The nanobody covered a largely helical patch on a phage gp6-like head-tail connector protein from Bacillaceae, where acidic side chains lay among aromatic and polar ones.

Target: MTEQEKNDLLNDVKSYLRITWNEEDEDLSKMIDRNIAYFKTVTGSDVDFVNDGQNRQLLLDRCRYVRNHAVEEFEENFRSEIMNLQFRLYVVEETTNGTT

Starting nanobody: EVQLVESGGGLVQAGGSLRLSCAASGRLSSNYAIGWFRQAPGKERTFVARIRLSDDRTYYADSVKGRFTISRDNAKNTVYLQMNSLKPEDTAIYYCAAIDLGPRPVDWPYWGQGTQVTVSS

Predicted starting complex, target first:
């Protein structure tokens, strides 16, 4: 992810959380990085948050759960979305390998 | 409409105990959690603990684990925060709050007025 893409993501997260100030930008960026790592852990793959709107929304939603001290509820509330993400990554991987 | 009223704050010596109460009125479905936040003078409001109403599962901030216990009395629609081994750094206004954990976007829409806890050395 480029520096511009990271800045765009930070701004999207800030907009979703209704944060208009800059003083938390470093802390928010660290939160975003931890949440990206979470999705790598639960899927076993790097997830595209730049070009995939479903993936980006899921990342924004986890950021909201962290900010609201409810992150422990995220997996249960988004179980079907996480399973859909895992399935989409599996299908892409099989399509790439299966055509050769 | 949900209203939350805190009580039980006061002055206590370090090492002492207090029990805060949060009386809830109005409809709170099982999808809700009730929790406590605190705000020391000149500091941001910080999370303390919450209890999920569906199954009484509890969550604590690291700074209070082992010292504070959140519980509820379903018959009285009341949530308690038992605070043991109190330290001067626990001095704050304690706020009861409620969150609906069912909707995908979450926030804490309901807040009490706060109750002062002061821990003296």
């Amino acid at each position: 992810m480029t520096e511009q893409e990271k800045n765009d993501l930070l701004n999207d997260v800030k907009s979703y959380l209704r944060i208009t100030w800059n003083e938390e930008d470093e802390d928010l960026s660290k939160m975003i990085d931890r949440n990206i790592a979470y999705f790598k852990t639960v899927t076993g793959s790097d997830v595209d948050f730049v070009n995939d709107g479903q993936n980006r929304q899921l990342l924004l939603d986890r950021c909201r759960y962290v900010r609201n001290h409810a992150v422990e509820e995220f997996e249960e509330n988004f179980r079907s979305e996480i399973m859909n993400l895992q399935f989409r990554l599996y299908v892409v991987e099989e399509t790439t390998n299966g055509t050769t | 409409e949900v209203q939350l009223v805190e009580s039980g704050g006061g002055l206590v010596q370090a090492g002492g105990s207090l029990r805060l109460s949060c009386a809830a009125s109005g409809r709170l479905s099982s999808n809700y959690a009730i929790g406590w936040f605190r705000q020391a003078p000149g500091k941001e409001r910080t999370f303390v603990a919450r209890i999920r109403l569906s199954d009484d599962r509890t969550y604590y901030a690291d700074s209070v684990k082992g010292r504070f216990t959140i519980s509820r009395d379903n018959a009285k629609n009341t949530v308690y925060l038992q605070m043991n081994s109190l330290k001067p750094e626990d001095t704050a206004i304690y706020y009861c709050a409620a969150i609906d954990l069912g909707p995908r976007p979450v926030d804490w829409p309901y807040w009490g007025q706060g109750t002062q806890v002061t821990v003296s050395s």

Numbering is sequential along each chain rather than by an antibody scheme. All mutations are in the binder, and every residue named from 64 to 81 is the target's. Structures and outcomes alike were computed, and none was confirmed by experiment.

At the start, the binder's framework residues Phe37 and Phe47 rested against the target's His69. From CDR2, Arg50 and Arg52 faced the acidic pair Glu72 and Glu73, while CDR3 ran across Arg64, Tyr65, Asn68, Asn77, Phe78 and Glu81.

Given R50E in the first round, the variant was expected to fall far short of the starting design. Arg50 had hydrogen-bonded to the backbone of His69 and formed salt bridges with Glu72 and Glu73. Glutamate presumably turned that attraction into repulsion, and no reliable pose emerged.

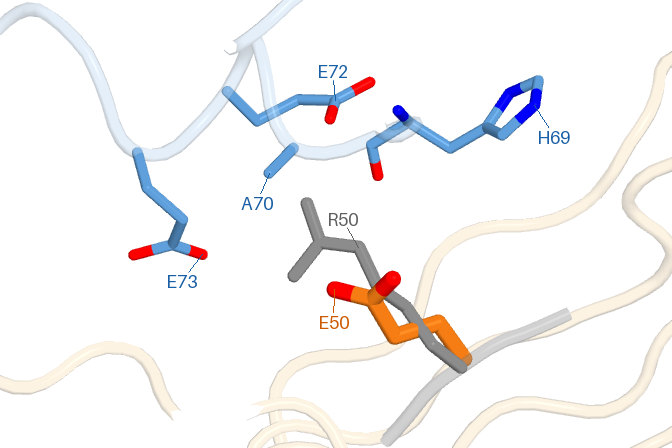
R50E laid onto the earlier pose, with the old side chain gray, the new one orange, and target residues including His69, Glu72 and Glu73 blue. The close-ups each come from a single predicted structure, whose polar contacts are dashed; only those that persist from model to model count as bonds in the text.

For R52Y with R104N, the predicted binding outlook was strongly negative. Arg52 had paired with Glu73, while Arg104 in CDR3 had lain against Phe78 and paired with Glu81. Both replacements removed positive charge opposite a carboxylate, but with the complex left uncertain I could not divide the blame.

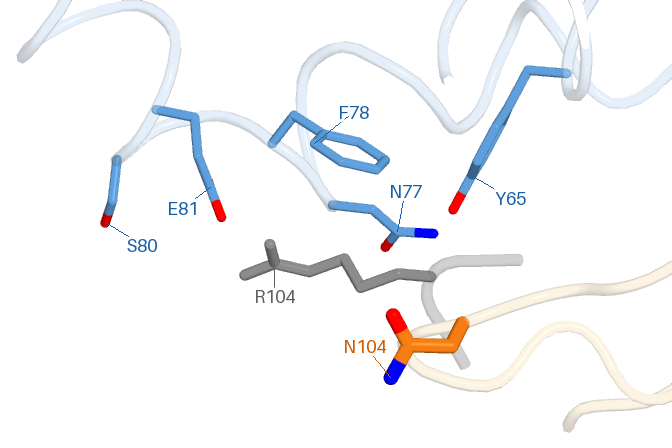
R104N near the target's Tyr65, Asn77, Phe78 and Glu81.

Y59L with P105D gave a predicted tighter binder and became the best design so far. In CDR2, Leu59 leaned on His69 where tyrosine had leaned on Glu72, and in CDR3, Asp105 only grazed Arg64, against which proline had rested. The binder's Arg57 gained a salt bridge to Glu72 and Val106 reached Ala70, although backbone hydrogen bonds from Pro103 to Tyr65 and Val106 to Asn68 went. The rearrangement may have helped, but neither mutation could be credited alone.

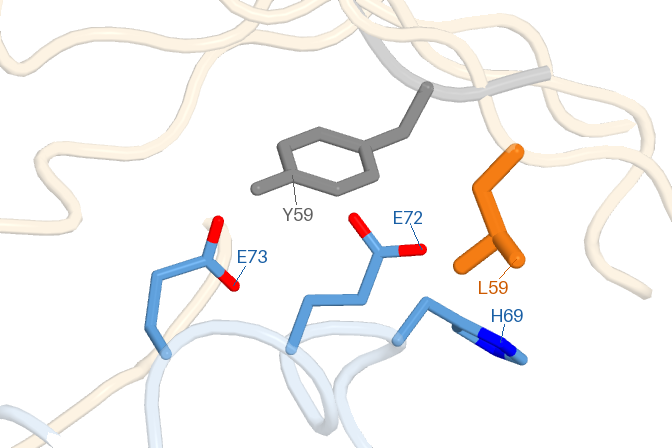
Y59L beside the target's His69, Glu72 and Glu73.

L59Y, V106L and D107E together computed as far worse than the best design so far. Tyr59 returned to Glu72, and Arg57 lost its salt bridge there. Val106 had nestled among Arg64, Tyr65, Asn68 and Ala70, whereas leucine kept only the Tyr65 packing and moved its backbone hydrogen bond from Arg64 to Asn68. Position 107 was marginal with either acid, so the other losses seemed likelier causes.

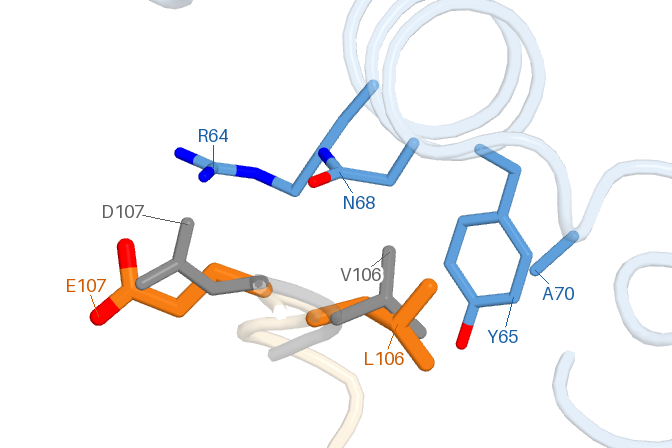
V106L and D107E with the target's Arg64, Tyr65, Asn68 and Ala70.

With V106A and D107S, predicted affinity was severely compromised. No dependable pose was found, but alanine would fill less of the space around Tyr65 and Ala70 than valine had. Serine also removed a charge, though Asp107 had only brushed Arg64 and Asn68 in the best design so far.

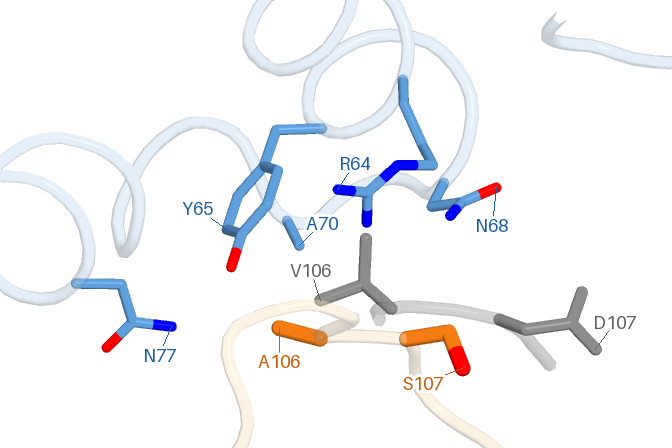
V106A and D107S near the target's Arg64, Tyr65, Asn68 and Ala70.

Given L59T, L101Y and R104L, the variant was expected to bind far more weakly than the best design so far, and it could not be placed with confidence. Threonine shortened the side chain facing His69, and tyrosine added bulk where Leu101 of CDR3 met Glu73. Leucine at 104 might still have suited Phe78, but it could not pair with Glu81.

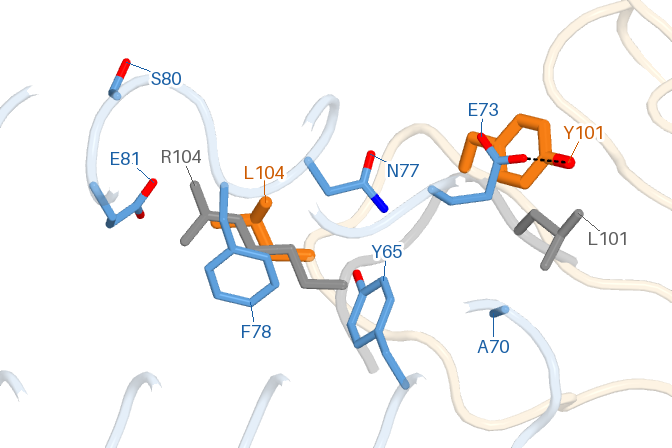
R104L and L101Y with the target's Glu73, Asn77, Phe78 and Glu81.

The predicted outlook for R104T alone was also strongly negative, with no settled pose. Arg104 had hydrogen-bonded to Tyr65 through its own backbone and to the backbone of Asn77, besides engaging Phe78 and Glu81. Threonine has neither the reach nor the charge, and this round suggested that losing the arginine could by itself explain the earlier results involving position 104.

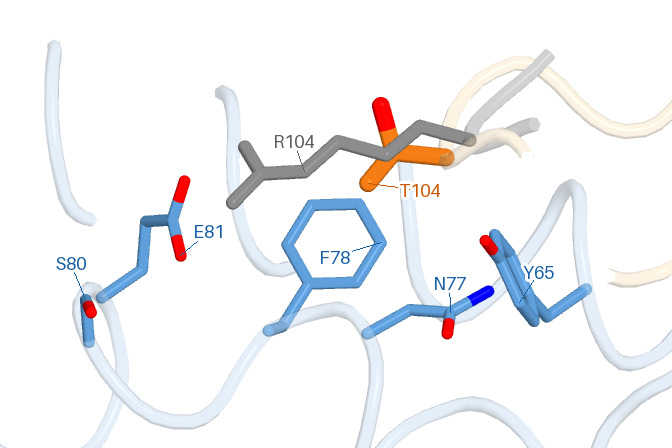
R104T near the target's Tyr65, Asn77, Phe78 and Glu81.

L59Y with V106L was modelled as a much looser binder than the best design so far. These mutations enlarged the side chains that had faced His69 and the surface around Tyr65, and the binding mode became uncertain. Evidently D107E had not been needed for the loss in the fourth round.

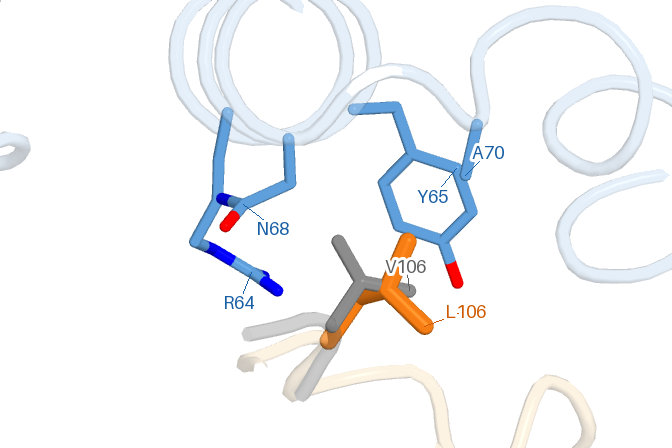
V106L from the double mutant, with the target's Arg64, Tyr65, Asn68 and Ala70.

V106L alone computed as strongly negative for binding. Leucine again held on to Tyr65 but lost valine's packing against Arg64, Asn68 and Ala70, and its backbone bonded to Asn68 while that of Arg104 picked up Arg64. In this background, the loop apparently could not seat the longer side chain well.

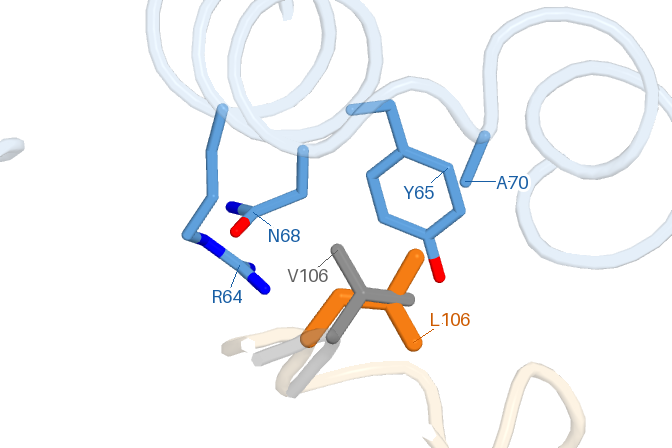
V106L alone, with the target's Arg64, Tyr65, Asn68 and Ala70.

With L59Y, D100N and V106L, predicted affinity improved, and all three were carried forward. Leu106 now kept the backbone hydrogen bond to Arg64 and fitted against Tyr65, Asn68 and Ala70. Pro103 gained backbone bonds to Arg64 and Tyr65, and Arg50 reached Ala70. Tyr59 moved to Glu72, while Arg57 let go of it and Arg104 lost its backbone bond to Tyr65.

Only D100N separated this variant from the eighth round's, so it made the difference in this background, although neither residue at 100 steadily touched the target. Removing the charge may have reshaped CDR3 or eased repulsion from the acidic surface.

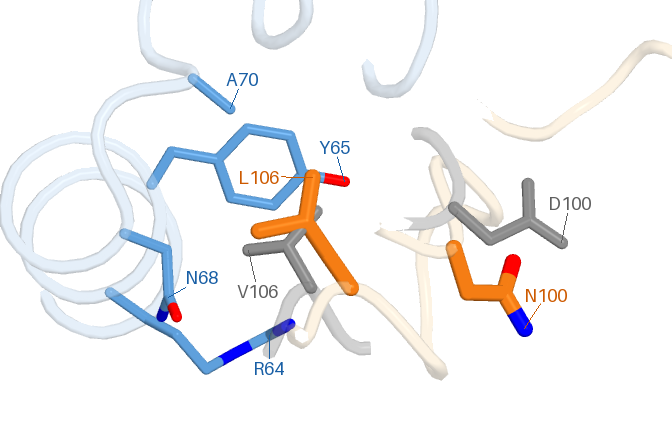
V106L and D100N with the target's Arg64, Tyr65, Asn68 and Ala70.

Given L28I, G102S and P103G, the variant was expected to fall far short of the new best design, and its pose was unresolved. Leu28 in CDR1 had made no lasting contact, and Gly102 had only skimmed Tyr65 and Asn77. Pro103, however, had rested on Asn77 and Phe78 while its backbone bonded to Arg64 and Tyr65. Shifting glycine's flexibility along the loop and removing the proline ring plausibly disturbed that geometry.

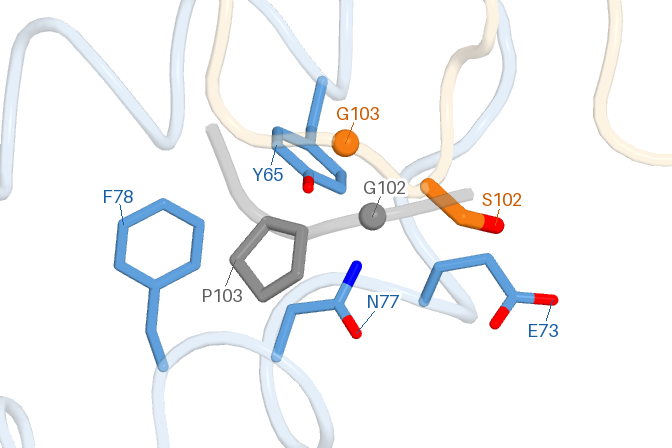
P103G and G102S near the target's Tyr65, Glu73, Asn77 and Phe78.

For I34V with L106D, the predicted outlook was strongly negative, and no credible complex formed. Ile34 in CDR1 had no steady target contact. Aspartate at 106 would put a carboxylate where leucine had lain against Tyr65 and Ala70, a costly place to shed its water.

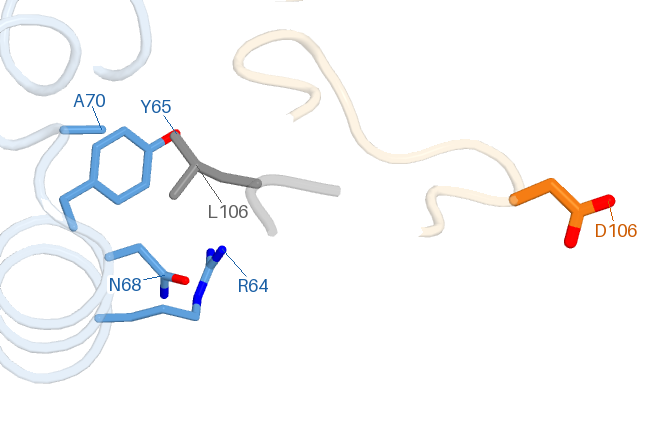
L106D laid onto the earlier pose, with the target's Arg64, Tyr65, Asn68 and Ala70.

I34V alone was predicted to be on par with the best design so far and was not kept. Like isoleucine, valine stayed clear of the target, which pointed to L106D as the cause of the preceding loss.

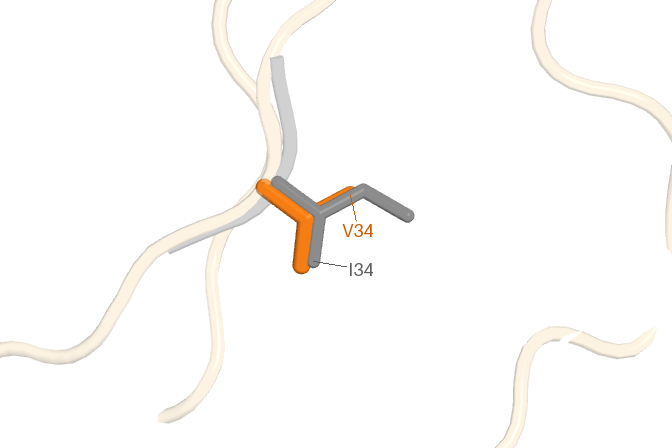
I34V, with no target residue close enough to draw.

D107E computed as flat for binding, and aspartate stayed. Either acid made only glancing contact with Asn68, so an extra methylene apparently mattered little at this edge of the interface.

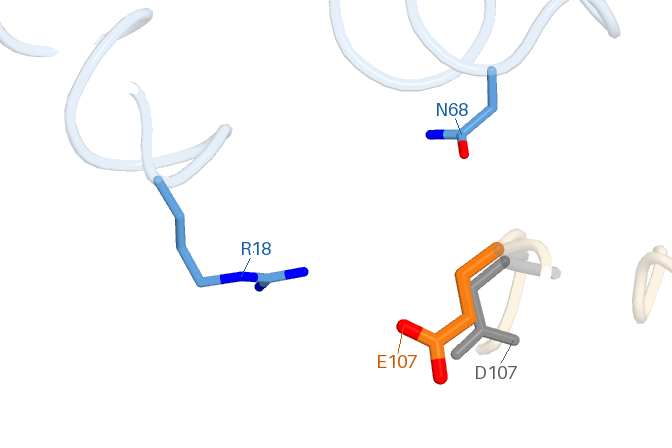
D107E with the target's Arg18 and Asn68.

With R50Y, Y59F and D107H, predicted affinity was severely compromised, leaving no trustworthy pose. Tyrosine could not reproduce Arg50's salt bridges to Glu72 and Glu73, my main suspicion given R50E. Still, Tyr59 lost its hydroxyl beside Glu72 and the peripheral Asp107 lost its charge in the same step.

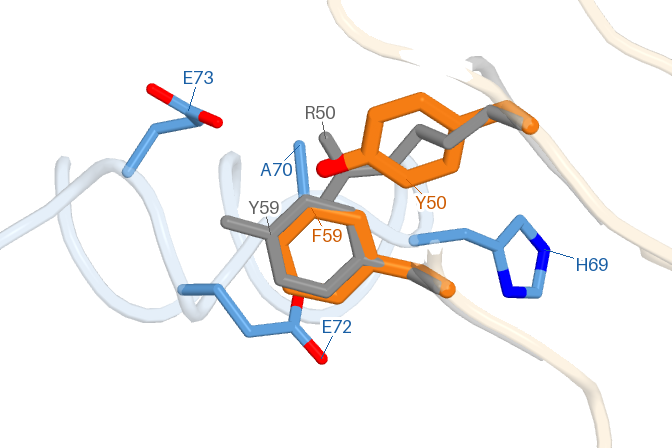
R50Y and Y59F laid onto the earlier pose, near the target's His69, Ala70, Glu72 and Glu73.

Given R52K and Y59F, the variant was expected to fall short of the best design so far. Lys52 kept the salt bridge to Glu73, packed against it and also reached Glu76, while Phe59 sat on Glu72 as tyrosine had. These contacts did not explain the decline, which could have come from either mutation.

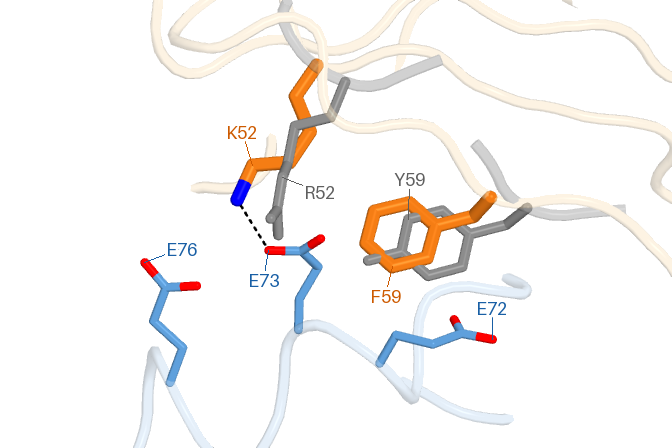
R52K and Y59F with the target's Glu72, Glu73 and Glu76.

The predicted outlook for R52K, L101I and P103G was strongly negative, with the binding mode undetermined. Lysine preserved the charge facing Glu73, but isoleucine added a branch close to the backbone through which Leu101 had bonded to Asn77. Glycine again removed the ring at 103, a suspect that was never tested alone.

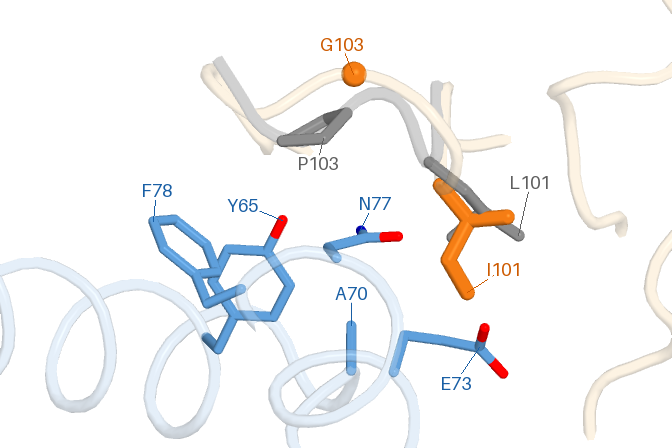
L101I and P103G near the target's Tyr65, Glu73, Asn77 and Phe78.

A33G gave a predicted tighter binder and became the best design so far. Neither alanine nor glycine at this CDR1 position made steady contact with the target, so the interface offered no explanation. Removing the methyl group may have let neighboring loops settle differently.

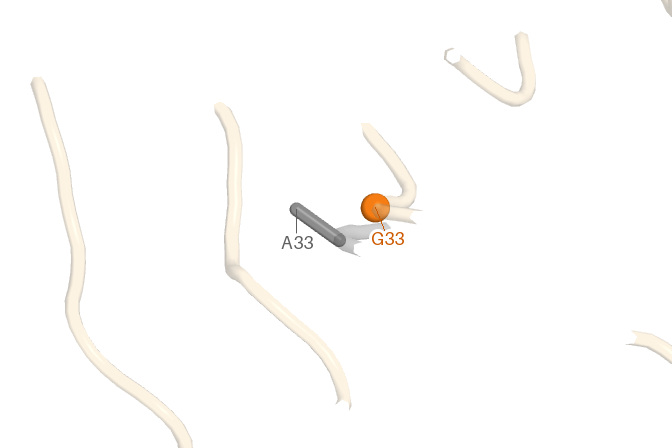
A33G, with no target residue close enough to draw.

P103E computed as negative for binding and was not kept. Glutamate retained the backbone hydrogen bond to Tyr65 but lost the one to Arg64, along with proline's packing on Asn77. New hydrogen bonds from Arg104 to Tyr65 and Asn77, and from Leu106 to Asn68, apparently did not compensate for losing the ring or adding an acid.

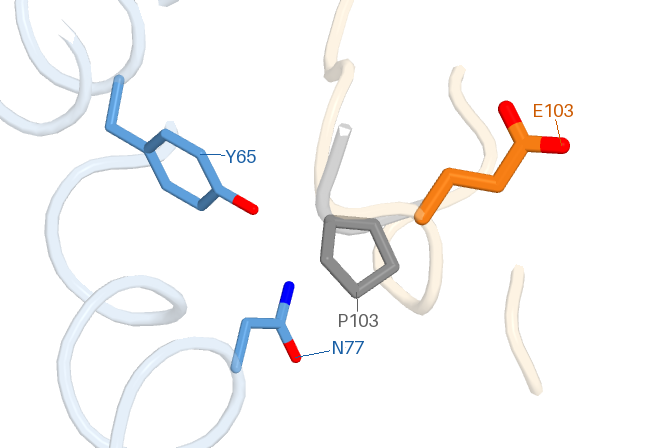
P103E with the target's Tyr65 and Asn77.

The best design overall carried A33G, D100N, P105D and V106L, with position 59 back at tyrosine. It was predicted to bind far better than the starting nanobody, through a confidently modelled interface.

Final nanobody: EVQLVESGGGLVQAGGSLRLSCAASGRLSSNYGIGWFRQAPGKERTFVARIRLSDDRTYYADSVKGRFTISRDNAKNTVYLQMNSLKPEDTAIYYCAAINLGPRDLDWPYWGQGTQVTVSS

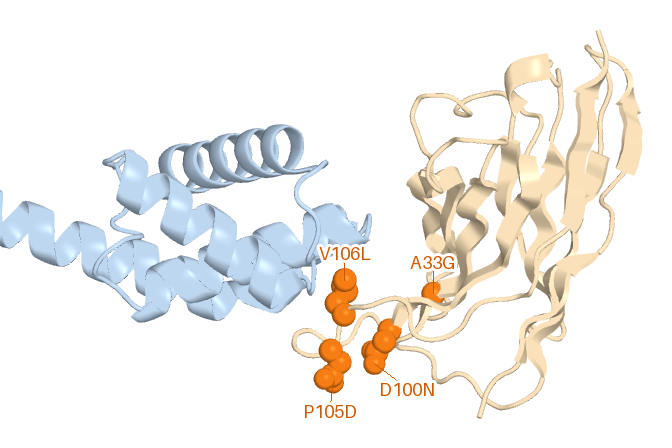
The whole final complex, with the target pale blue, the binder pale orange and side chains that differ from the start as orange spheres.

For this target, the predictions favored long, positively charged side chains opposite its glutamates: Arg50 for Glu72 and Glu73, Arg104 for Glu81 and the neighboring Phe78, and, on less direct evidence, Arg52 for Glu73. They favored proline at binder position 103, with the CDR3 backbone bonding to Arg64, Tyr65 and Asn77, and a branched hydrophobic residue at 106 against Tyr65, Asn68 and Ala70. Leucine served there only once Asn100 and Tyr59 accompanied it, and both Asn100 and Gly33 showed that positions outside the contact surface could matter.

The binder's Phe37 and Phe47 on His69, Tyr59 on Glu72, Leu101 on Glu73 and Trp108 on Asn68 completed the interface, though none was tested singly. Positions 34 and 107 tolerated conservative changes, and the close approach of the binder's Glu44 to the target's Glu24 remained an untested repulsion. The predictions argued against replacing the arginines at 50 and 104, placing acids at 50, 103 or 106, and probably against shrinking 106 or giving 103 the freedom of glycine.